The target is a nuclear transport factor 2 family protein from Hyphomicrobiales: MAKMDMDGLWMVERAFWLDGVEAYEANLHDEAVMVFPGLGILDREAIIDSIRHAPRWTQLEMSDQRAITAGTTAVLAYAAEGRREGAEPYRARCISTYVKRPEGWRMISHQQTPV

The starting binder is a nanobody of 126 residues: QVQLVESGGGLVQAGDSLRLSCAASGRTGGRYPMGWFRQALGKEREFVAVINWKGDNTYYTDSVKGRFTISRDNAKNTVYLQMNSLKPEDTAVYYCARIYLRMGFDVDSPDDVEYWGQGTQVTVSS

Computed backbone of the complex, before any changes:
């Protein structure tokens, strides 16, 4: 995968944290799932319903970034530190999987493990 | 605009049980997790339990695990907290909560709560 394509996926990953529901609507695969601590497996509709009015993270630091490609699949793994007004930073290790579609890359799964 | 109204609190003895209810009204559509938090006098509001919208995944703070059970009835827009083997340490105002989901979700944090209930007092005598 070209270096510029990978930089684009890292920007999309950041958008899931920092931007509004429009980033989810634009970049989630139709059959995307997310696994959250304590809540099991959520499908695209549940994710969109919840995020629509959720407050955004104000800052995100990503470290230990790894990117793996296999054909039309890309996996991003990273350590995240998210900050929000009036709260302690949130820390987790995350993995997200993207698949290439005719219309562009779409996230098909995400999981986070709180540290 | 959603309103959450808790009920079922009261004064009980250590070892007793109570069942709290939280009725939601207003714009109650969508697939939101629901939870319970509590606040003891002089302390910060703390996480107690959460349930996903389907009702098939739950998570509890360590101090209540095995004693408390969260459940929901989506047809009634109601969430319950069954509290067994109550201890004086469980004394607090209990708040029902409707919870945001987003990337970076923090299940223990009150900062992920969209709507809070008014609270119901639970007092456990020794």
């Amino acid at each position: 995968m070209a270096k510029m394509d990978m930089d684009g996926l890292w920007m999309v990953e950041r958008a899931f944290w920092l931007d509004g529901v429009e980033a989810y609507e634009a970049n989630l695969h139709d059959e995307a799932v997310m696994v959250f601590p304590g809540l099991g497996i959520l499908d695209r509709e549940a994710i969109i319903d919840s995020i629509r009015h959720a407050p955004r993270w104000t800052q995100l630091e990503m470290s230990d970034q790894r990117a793996i490609t296999a054909g039309t699949t890309a996996v991003l793994a990273y350590a995240a530190e998210g900050r929000r007004e009036g709260a302690e930073p949130y820390r987790a290790r995350c993995i997200s999987t993207y698949v290439k579609r005719p219309e562009g890359w779409r996230m098909i799964s995400h999981q986070q493990t709180p540290v | 605009q959603v309103q959450l109204v808790e009920s079922g609190g009261g004064l009980v003895q250590a070892g007793d049980s109570l069942r709290l209810s939280c009725a939601a009204s207003g714009r109650t559509g969508g697939r939101y997790p629901m939870g319970w938090f509590r606040q003891a006098l002089g302390k910060e509001r703390e996480f107690v339990a959460v349930i996903n919208w389907k009702g098939d995944n739950t998570y509890y703070t360590d101090s209540v695990k095995g004693r408390f059970t969260i459940s929901r009835d989506n047809a009634k827009n109601t969430v319950y907290l069954q509290m067994n083997s109550l201890k004086p340490e469980d004394t607090a105002v209990y708040y029902c909560a409707r919870i945001y989901l987003r990337m970076g979700f923090d299940v223990d944090s009150p900062d992920d709560v969209e709507y809070w209930g008014q609270g119901t007092q639970v007092t456990v005598s020794s």

Residues are numbered sequentially along each chain, with no antibody scheme. Every structure here is computed, as is each verdict on whether a change raises, lowers or preserves binding; nothing is measured.

The binder's CDR3 loop reaches into a hydrophobic pocket formed by the target's Phe16, Trp17, Tyr24, Phe36 and Trp57, with Tyr90, His110 and Gln112 alongside and Arg84 nearby. CDR1 meets the target helix carrying Glu45, Asp49 and Ser50, while CDR2 rests on target Gly38, Leu39 and Gly40. Each step alters the current lead, meaning the best design so far, which is initially the starting nanobody.

The first step combines Y32F and N57D. Binder Tyr32 lies against target Asp49 and Ser50 and hydrogen-bonds to the Asp49 backbone, while binder Asn57 touches target Leu39 and Gly40. If these swaps are introduced, binding is predicted to weaken sharply. No reliable complex emerges. Losing a hydroxyl and placing a charge beside a leucine could each be costly, but their effects cannot be separated.

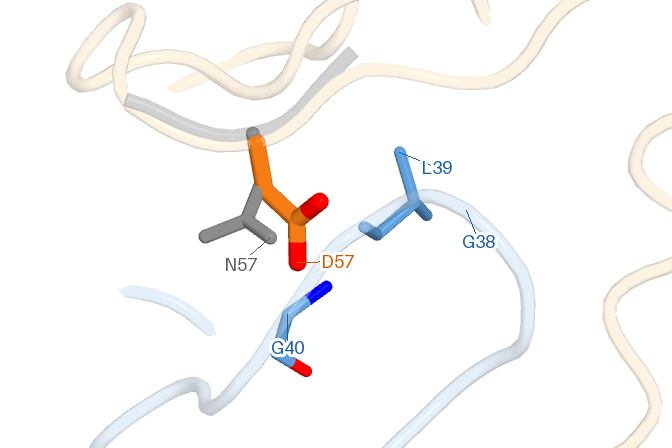
N57D beside target Gly38, Leu39 and Gly40, with the old side chain gray, the new one orange and target residues blue. The close-ups each come from a single predicted structure, whose polar contacts are dashed; the description keeps to bonds found in a majority of the models.

Next come F105E and E114P, both in CDR3. Phe105 rests on target Phe36 and Leu39, its backbone bonded to Tyr90 and Gln112; Glu114 only grazes target His53. In this variant, predicted recognition of the target is far poorer than in the current lead. The binder finds no convincing placement. A carboxylate probably suits that oily surface badly, though proline may also distort the loop.

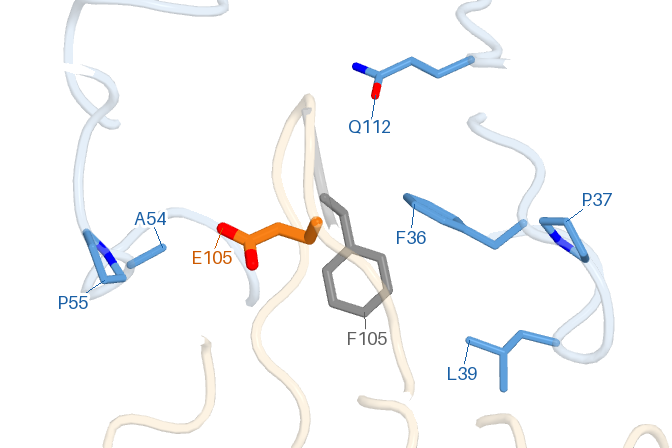
F105E with target Phe36, Pro37, Leu39 and Gln112.

R102M replaces an arginine that touches target Ile51, Ala54 and Trp57, hydrogen-bonds to the Pro55 backbone and sits near the like charge of Arg84. With this swap, modelled affinity decreases. Methionine keeps Ile51 and Ala54 but loses Trp57 and the hydrogen bond, and binder Asp111 loses its salt bridge to target Arg84. In this setting, those losses seem to outweigh any relief from repulsion.

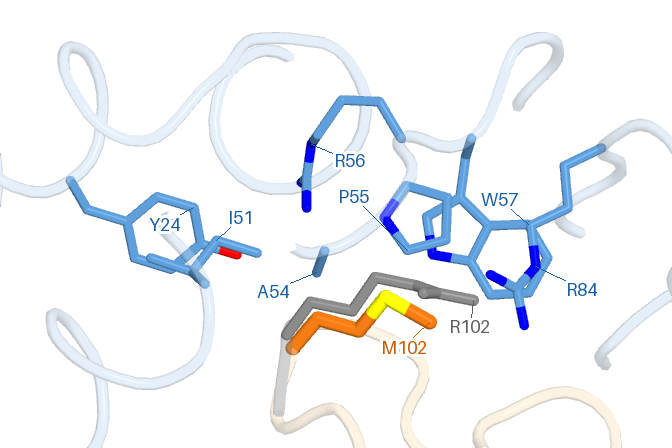
R102M among target Ile51, Ala54, Pro55, Trp57 and Arg84.

The following step pairs L101S with G104F. Leu101 nestles against target Phe36, Leu39, Leu42 and Ser50, and the Gly104 backbone bonds to target Gln112. For this mutant, computed binding is greatly diminished. There is no trustworthy structure to inspect. Serine would leave a hydrophobic patch uncovered, and phenylalanine may not fit where glycine sat; either could be responsible.

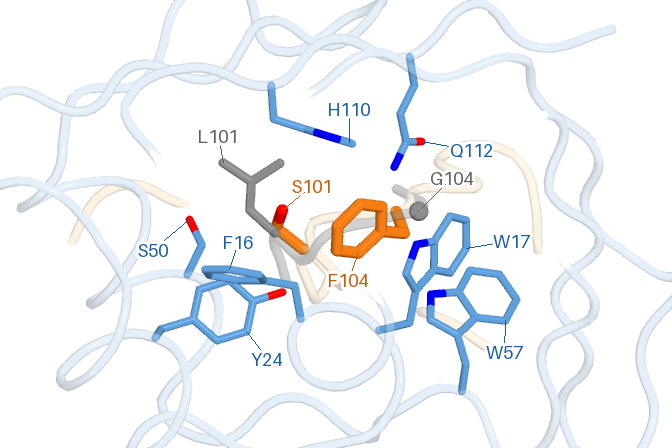
L101S and G104F with target Phe16, Trp17, Ser50, Trp57 and Gln112.

Y100F removes the hydroxyl from a tyrosine that lies on target His53, Ala54 and Pro55 and hydrogen-bonds to the His53 backbone. The binder bearing it is predicted to stick about as well as the current lead. Phenylalanine gives up His53 but stays on Ala54 and Pro55, suggesting that the hydroxyl adds little. The swap is not kept at this step.

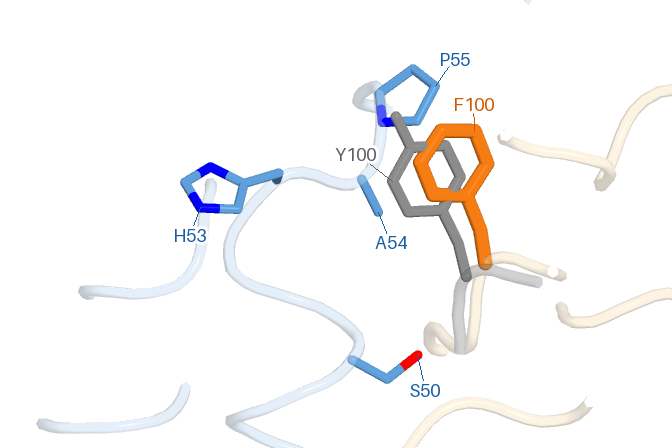
Y100F next to target His53, Ala54 and Pro55.

L101I reshapes the leucine that covers target Phe36, Leu39, Leu42 and Ser50. Predicted binding with L101I improves. Isoleucine retains all these neighbours, and its backbone gains a hydrogen bond to Ser50 as binder Arg31 loses one. Branching close to the backbone may seat the loop better, although that bond also appeared in steps that brought no gain. This design becomes the current lead.

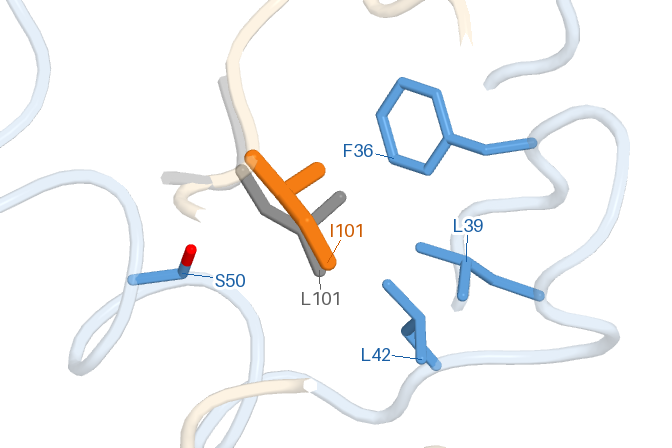
L101I against target Phe36, Leu39, Leu42 and Ser50.

M103F and F105G are then tried together. Met103 sits in the pocket against target Phe16, Trp17, Met107 and His110, while Phe105 covers target Phe36 and Leu39. If both are introduced, binding is expected to stay about the same. Phe103 newly reaches target Tyr24, Met34 and Phe36, whereas Gly105 hardly touches anything. One ring may be compensating for the loss of the other. Neither swap is carried forward.

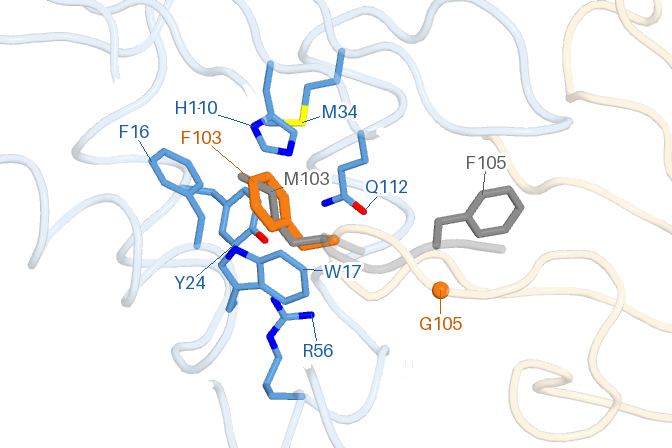
M103F and F105G with target Phe16, Trp17, Tyr24, Met34 and His110.

Y100F returns, now with D112N. In the current lead, Tyr100 touches target Ala54 and Pro55, and Asp112 just brushes target Arg84. In the double variant, modelled recognition is improved. Phe100 keeps the same partners and Asn112 makes no lasting contact, but binder Asp111 regains its salt bridge with Arg84. Removing the neighbouring negative charge may help it settle there, though neither swap is tested alone in this background. Both are kept.

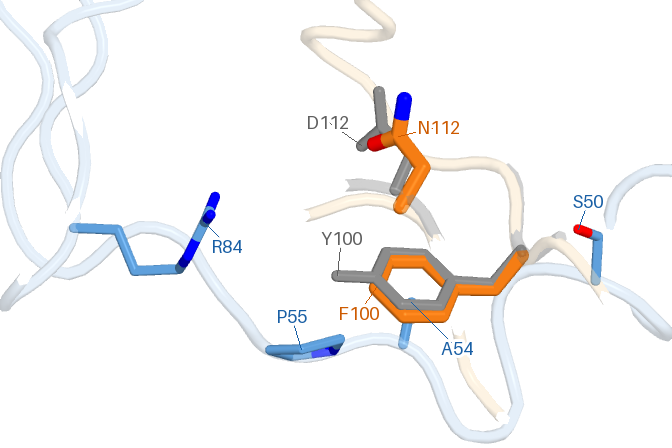
Y100F and D112N with target Ala54, Pro55 and Arg84.

The next pair is R31G and G104R. Arg31 in CDR1 now forms salt bridges with target Asp43 and Glu45, touches Ala46 and bonds through its backbone to Asp49. Gly104 still bonds to target Gln112. With these swaps, affinity is predicted to fall steeply. No dependable binding mode is found. The pair strips a positive charge from an acidic patch and pushes a long, charged side chain toward the pocket, and both are plausible causes.

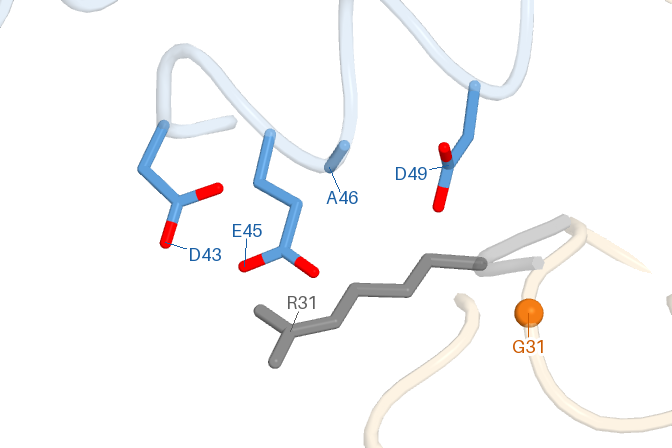
R31G, laid onto the earlier design's pose, near target Asp43, Glu45, Ala46 and Asp49.

I101V is combined with R102M. Ile101 covers target Phe36, Leu39, Leu42 and Ser50, while Arg102 touches target Ala54 and Trp57, close to Arg84. For this mutant, computed binding is enhanced. Valine keeps the hydrophobic partners and the backbone bond to Ser50. Methionine lies against Ile51, Trp57 and Arg84, and binder Val107 gains target Gly38 and Leu39. Unlike in its earlier trial, Met102 reaches Trp57, so its value may depend on the surrounding loop. The pair enters the current lead, with the credit undivided.

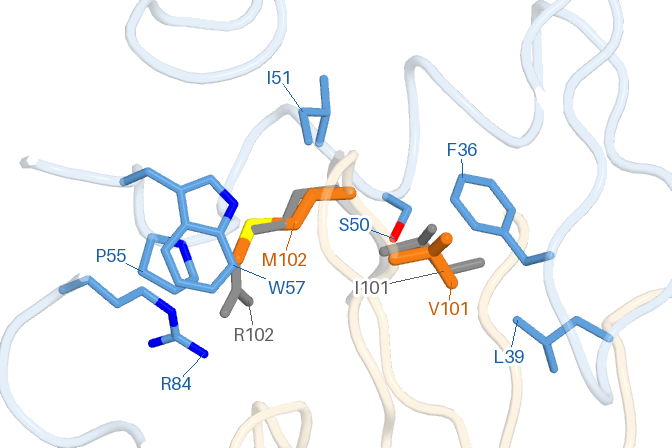
I101V and R102M among target Phe36, Leu39, Ile51, Trp57 and Arg84.

M102Y puts a ring in place of the methionine lying against target Ile51, Trp57 and Arg84. The binder bearing it is predicted to stick worse than the current lead. Tyrosine keeps those partners, adds Ala54 and hydrogen-bonds to Arg84, so its own contacts do not explain the decline. Its bulk may shift the loop, since binder Asp111 loses a backbone bond to Arg84 and binder Val107 leaves target Leu39.

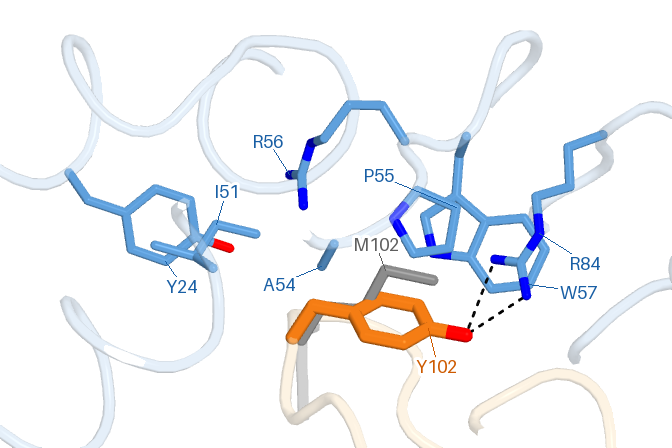
M102Y among target Ile51, Ala54, Trp57 and Arg84.

R31V and D111N each remove a charge. Arg31 lies along target Glu45, Ala46 and Asp49. Asp111 touches target Ala87, bonds through its backbone to Arg84 and hydrogen-bonds to the Glu88 backbone. Modelled binding with this pair worsens. Val31 no longer reaches Glu45, and Asn111 loses the Glu88 bond. Both original residues complement nearby target charges, so either loss could matter.

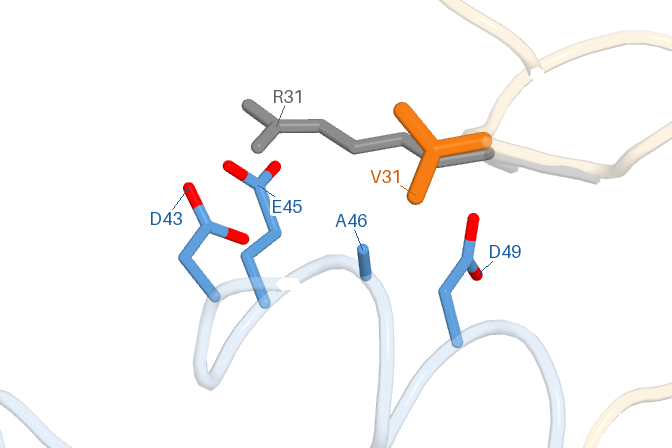
R31V beside target Asp43, Glu45, Ala46 and Asp49.

Another step joins P33V and F100I. Pro33 in CDR1 touches target Leu39, and Phe100 now spans target Ala54, Pro55 and Arg84. If these swaps are made, binding is predicted to weaken greatly. Val33 still meets Leu39, but Ile100 and binder Met102 both lose Arg84, and binder Tyr32 loses its bond to target Asp49. These changes only partly explain so large a drop; proline's rigidity or the ring's breadth may be important.

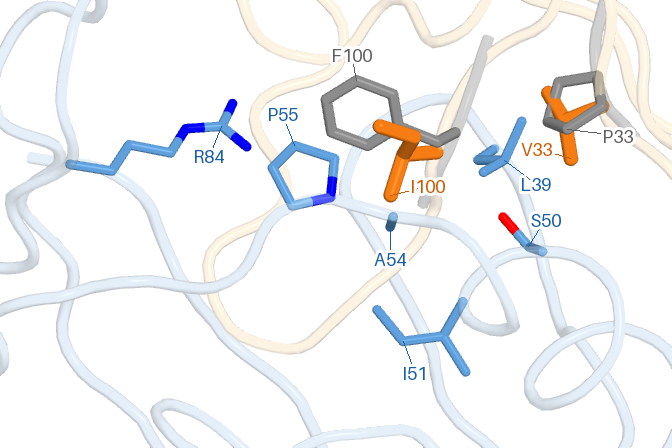
P33V and F100I with target Leu39, Ala54, Pro55 and Arg84.

F105L and V107I alter neighbours on the same target surface. Phe105 rests on Phe36 and Leu39, and Val107 on Pro37, Gly38 and Leu39. In this variant, computed recognition is poorer than in the current lead. Leu105 keeps its partners, but Ile107 retains only Leu39, which binder Val50 and Val101 no longer touch. Both swaps preserve hydrophobic character, so shape is the likely problem.

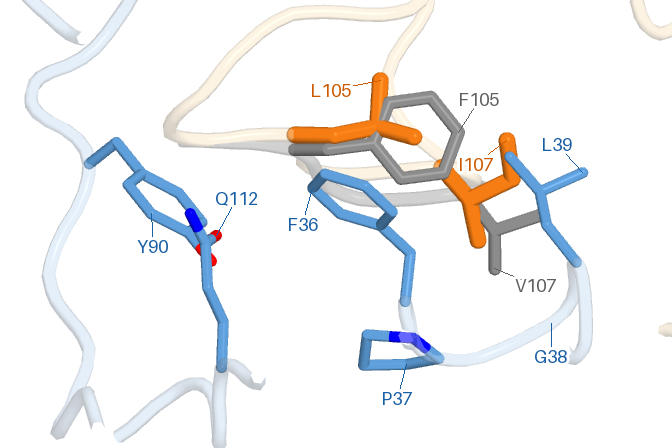
F105L and V107I with target Phe36, Pro37, Gly38 and Leu39.

D106N neutralizes an aspartate that leans on target Tyr90. With it, predicted affinity stays about where it is. Asparagine makes the same contact, which suggests that charge matters little here. The current lead is unchanged.

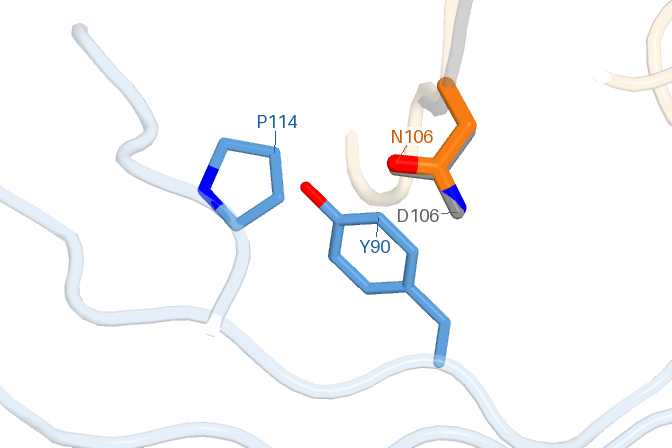
D106N near target Tyr90 and Pro114.

F100Y restores the hydroxyl on the ring spanning target Ala54, Pro55 and Arg84, while D111E lengthens the aspartate beside target Arg84, Ala87 and Glu88. For this mutant, modelled binding is diminished. Tyr100 loses Arg84, and Glu111 loses the hydrogen bond to the Glu88 backbone. Since tyrosine and phenylalanine were interchangeable earlier, the longer acid is a reasonable suspect, but it is not isolated.

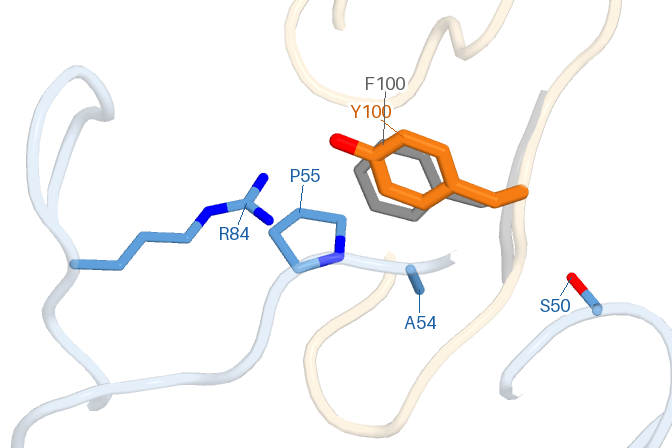
F100Y next to target Ala54, Pro55 and Arg84.

M102F and M103F replace adjacent methionines. Met102 touches target Ile51, Trp57 and Arg84, and Met103 touches target Phe16, Trp17 and His110. The binder bearing both rings is predicted to stick far worse than the current lead. Phe103 adds target Tyr24, Met34 and Met107, but Phe102 trades Ile51 and Arg84 for Ala54. Crowding seems likely: Tyr102 also fared poorly, and Phe103 was tolerated when Phe105 was removed alongside it.

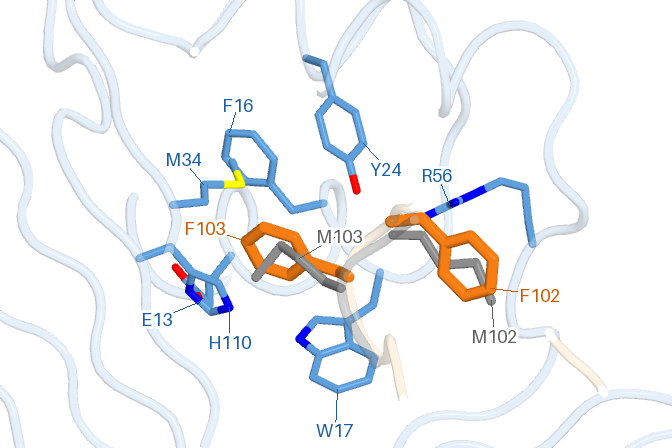
M102F and M103F with target Phe16, Trp17, Tyr24, Met34 and His110.

The best design overall carries Y100F, L101V, R102M and D112N. It has a confidently modelled interface and is predicted to bind far better than the starting nanobody.

Its sequence is: QVQLVESGGGLVQAGDSLRLSCAASGRTGGRYPMGWFRQALGKEREFVAVINWKGDNTYYTDSVKGRFTISRDNAKNTVYLQMNSLKPEDTAVYYCARIFVMMGFDVDSPDNVEYWGQGTQVTVSS

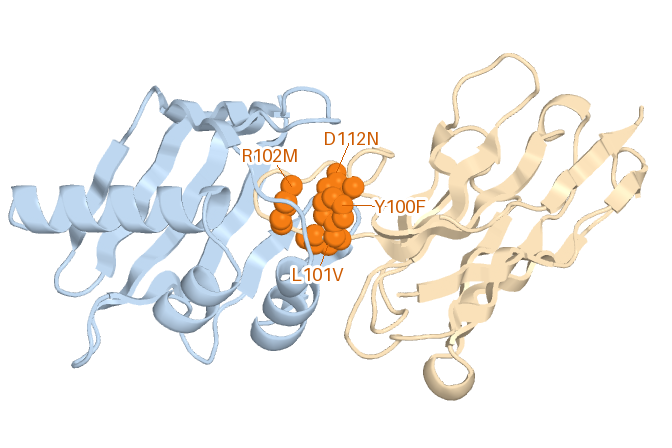
The whole final complex, with the target pale blue, the binder pale orange and side chains that differ from the start as orange spheres.

For this target, the predictions favor an interface carried by a closely fitted, hydrophobic stretch of CDR3. Binder position 100 suits an aromatic ring over target Ala54 and Pro55, with no need for a hydroxyl. Position 101 suits isoleucine or valine against target Phe36, Leu39 and Leu42. Flexible methionines serve at 102, beside target Ile51 and Trp57, and at 103, against Phe16 and Trp17, although Met102 is favored only alongside the other retained swaps. Gly104, Phe105 and Val107 complete the fit, with backbone bonds tying the loop to target Ser50, Trp57, Tyr90 and Gln112.

Around this core, the predictions favor keeping binder Arg31, Tyr32 and Pro33 against the target's acidic helix and Leu39, and binder Asp111 near target Arg84 and Glu88, with a neutral residue at 112. Position 106 accepts aspartate or asparagine. Designs with a ring at 102, a large side chain at 104, serine at 101 or glutamate at 105 all fare worse in the models. Most of that evidence comes from paired swaps, so it argues for caution about crowding the pocket or making it polar, without settling the cost of each residue.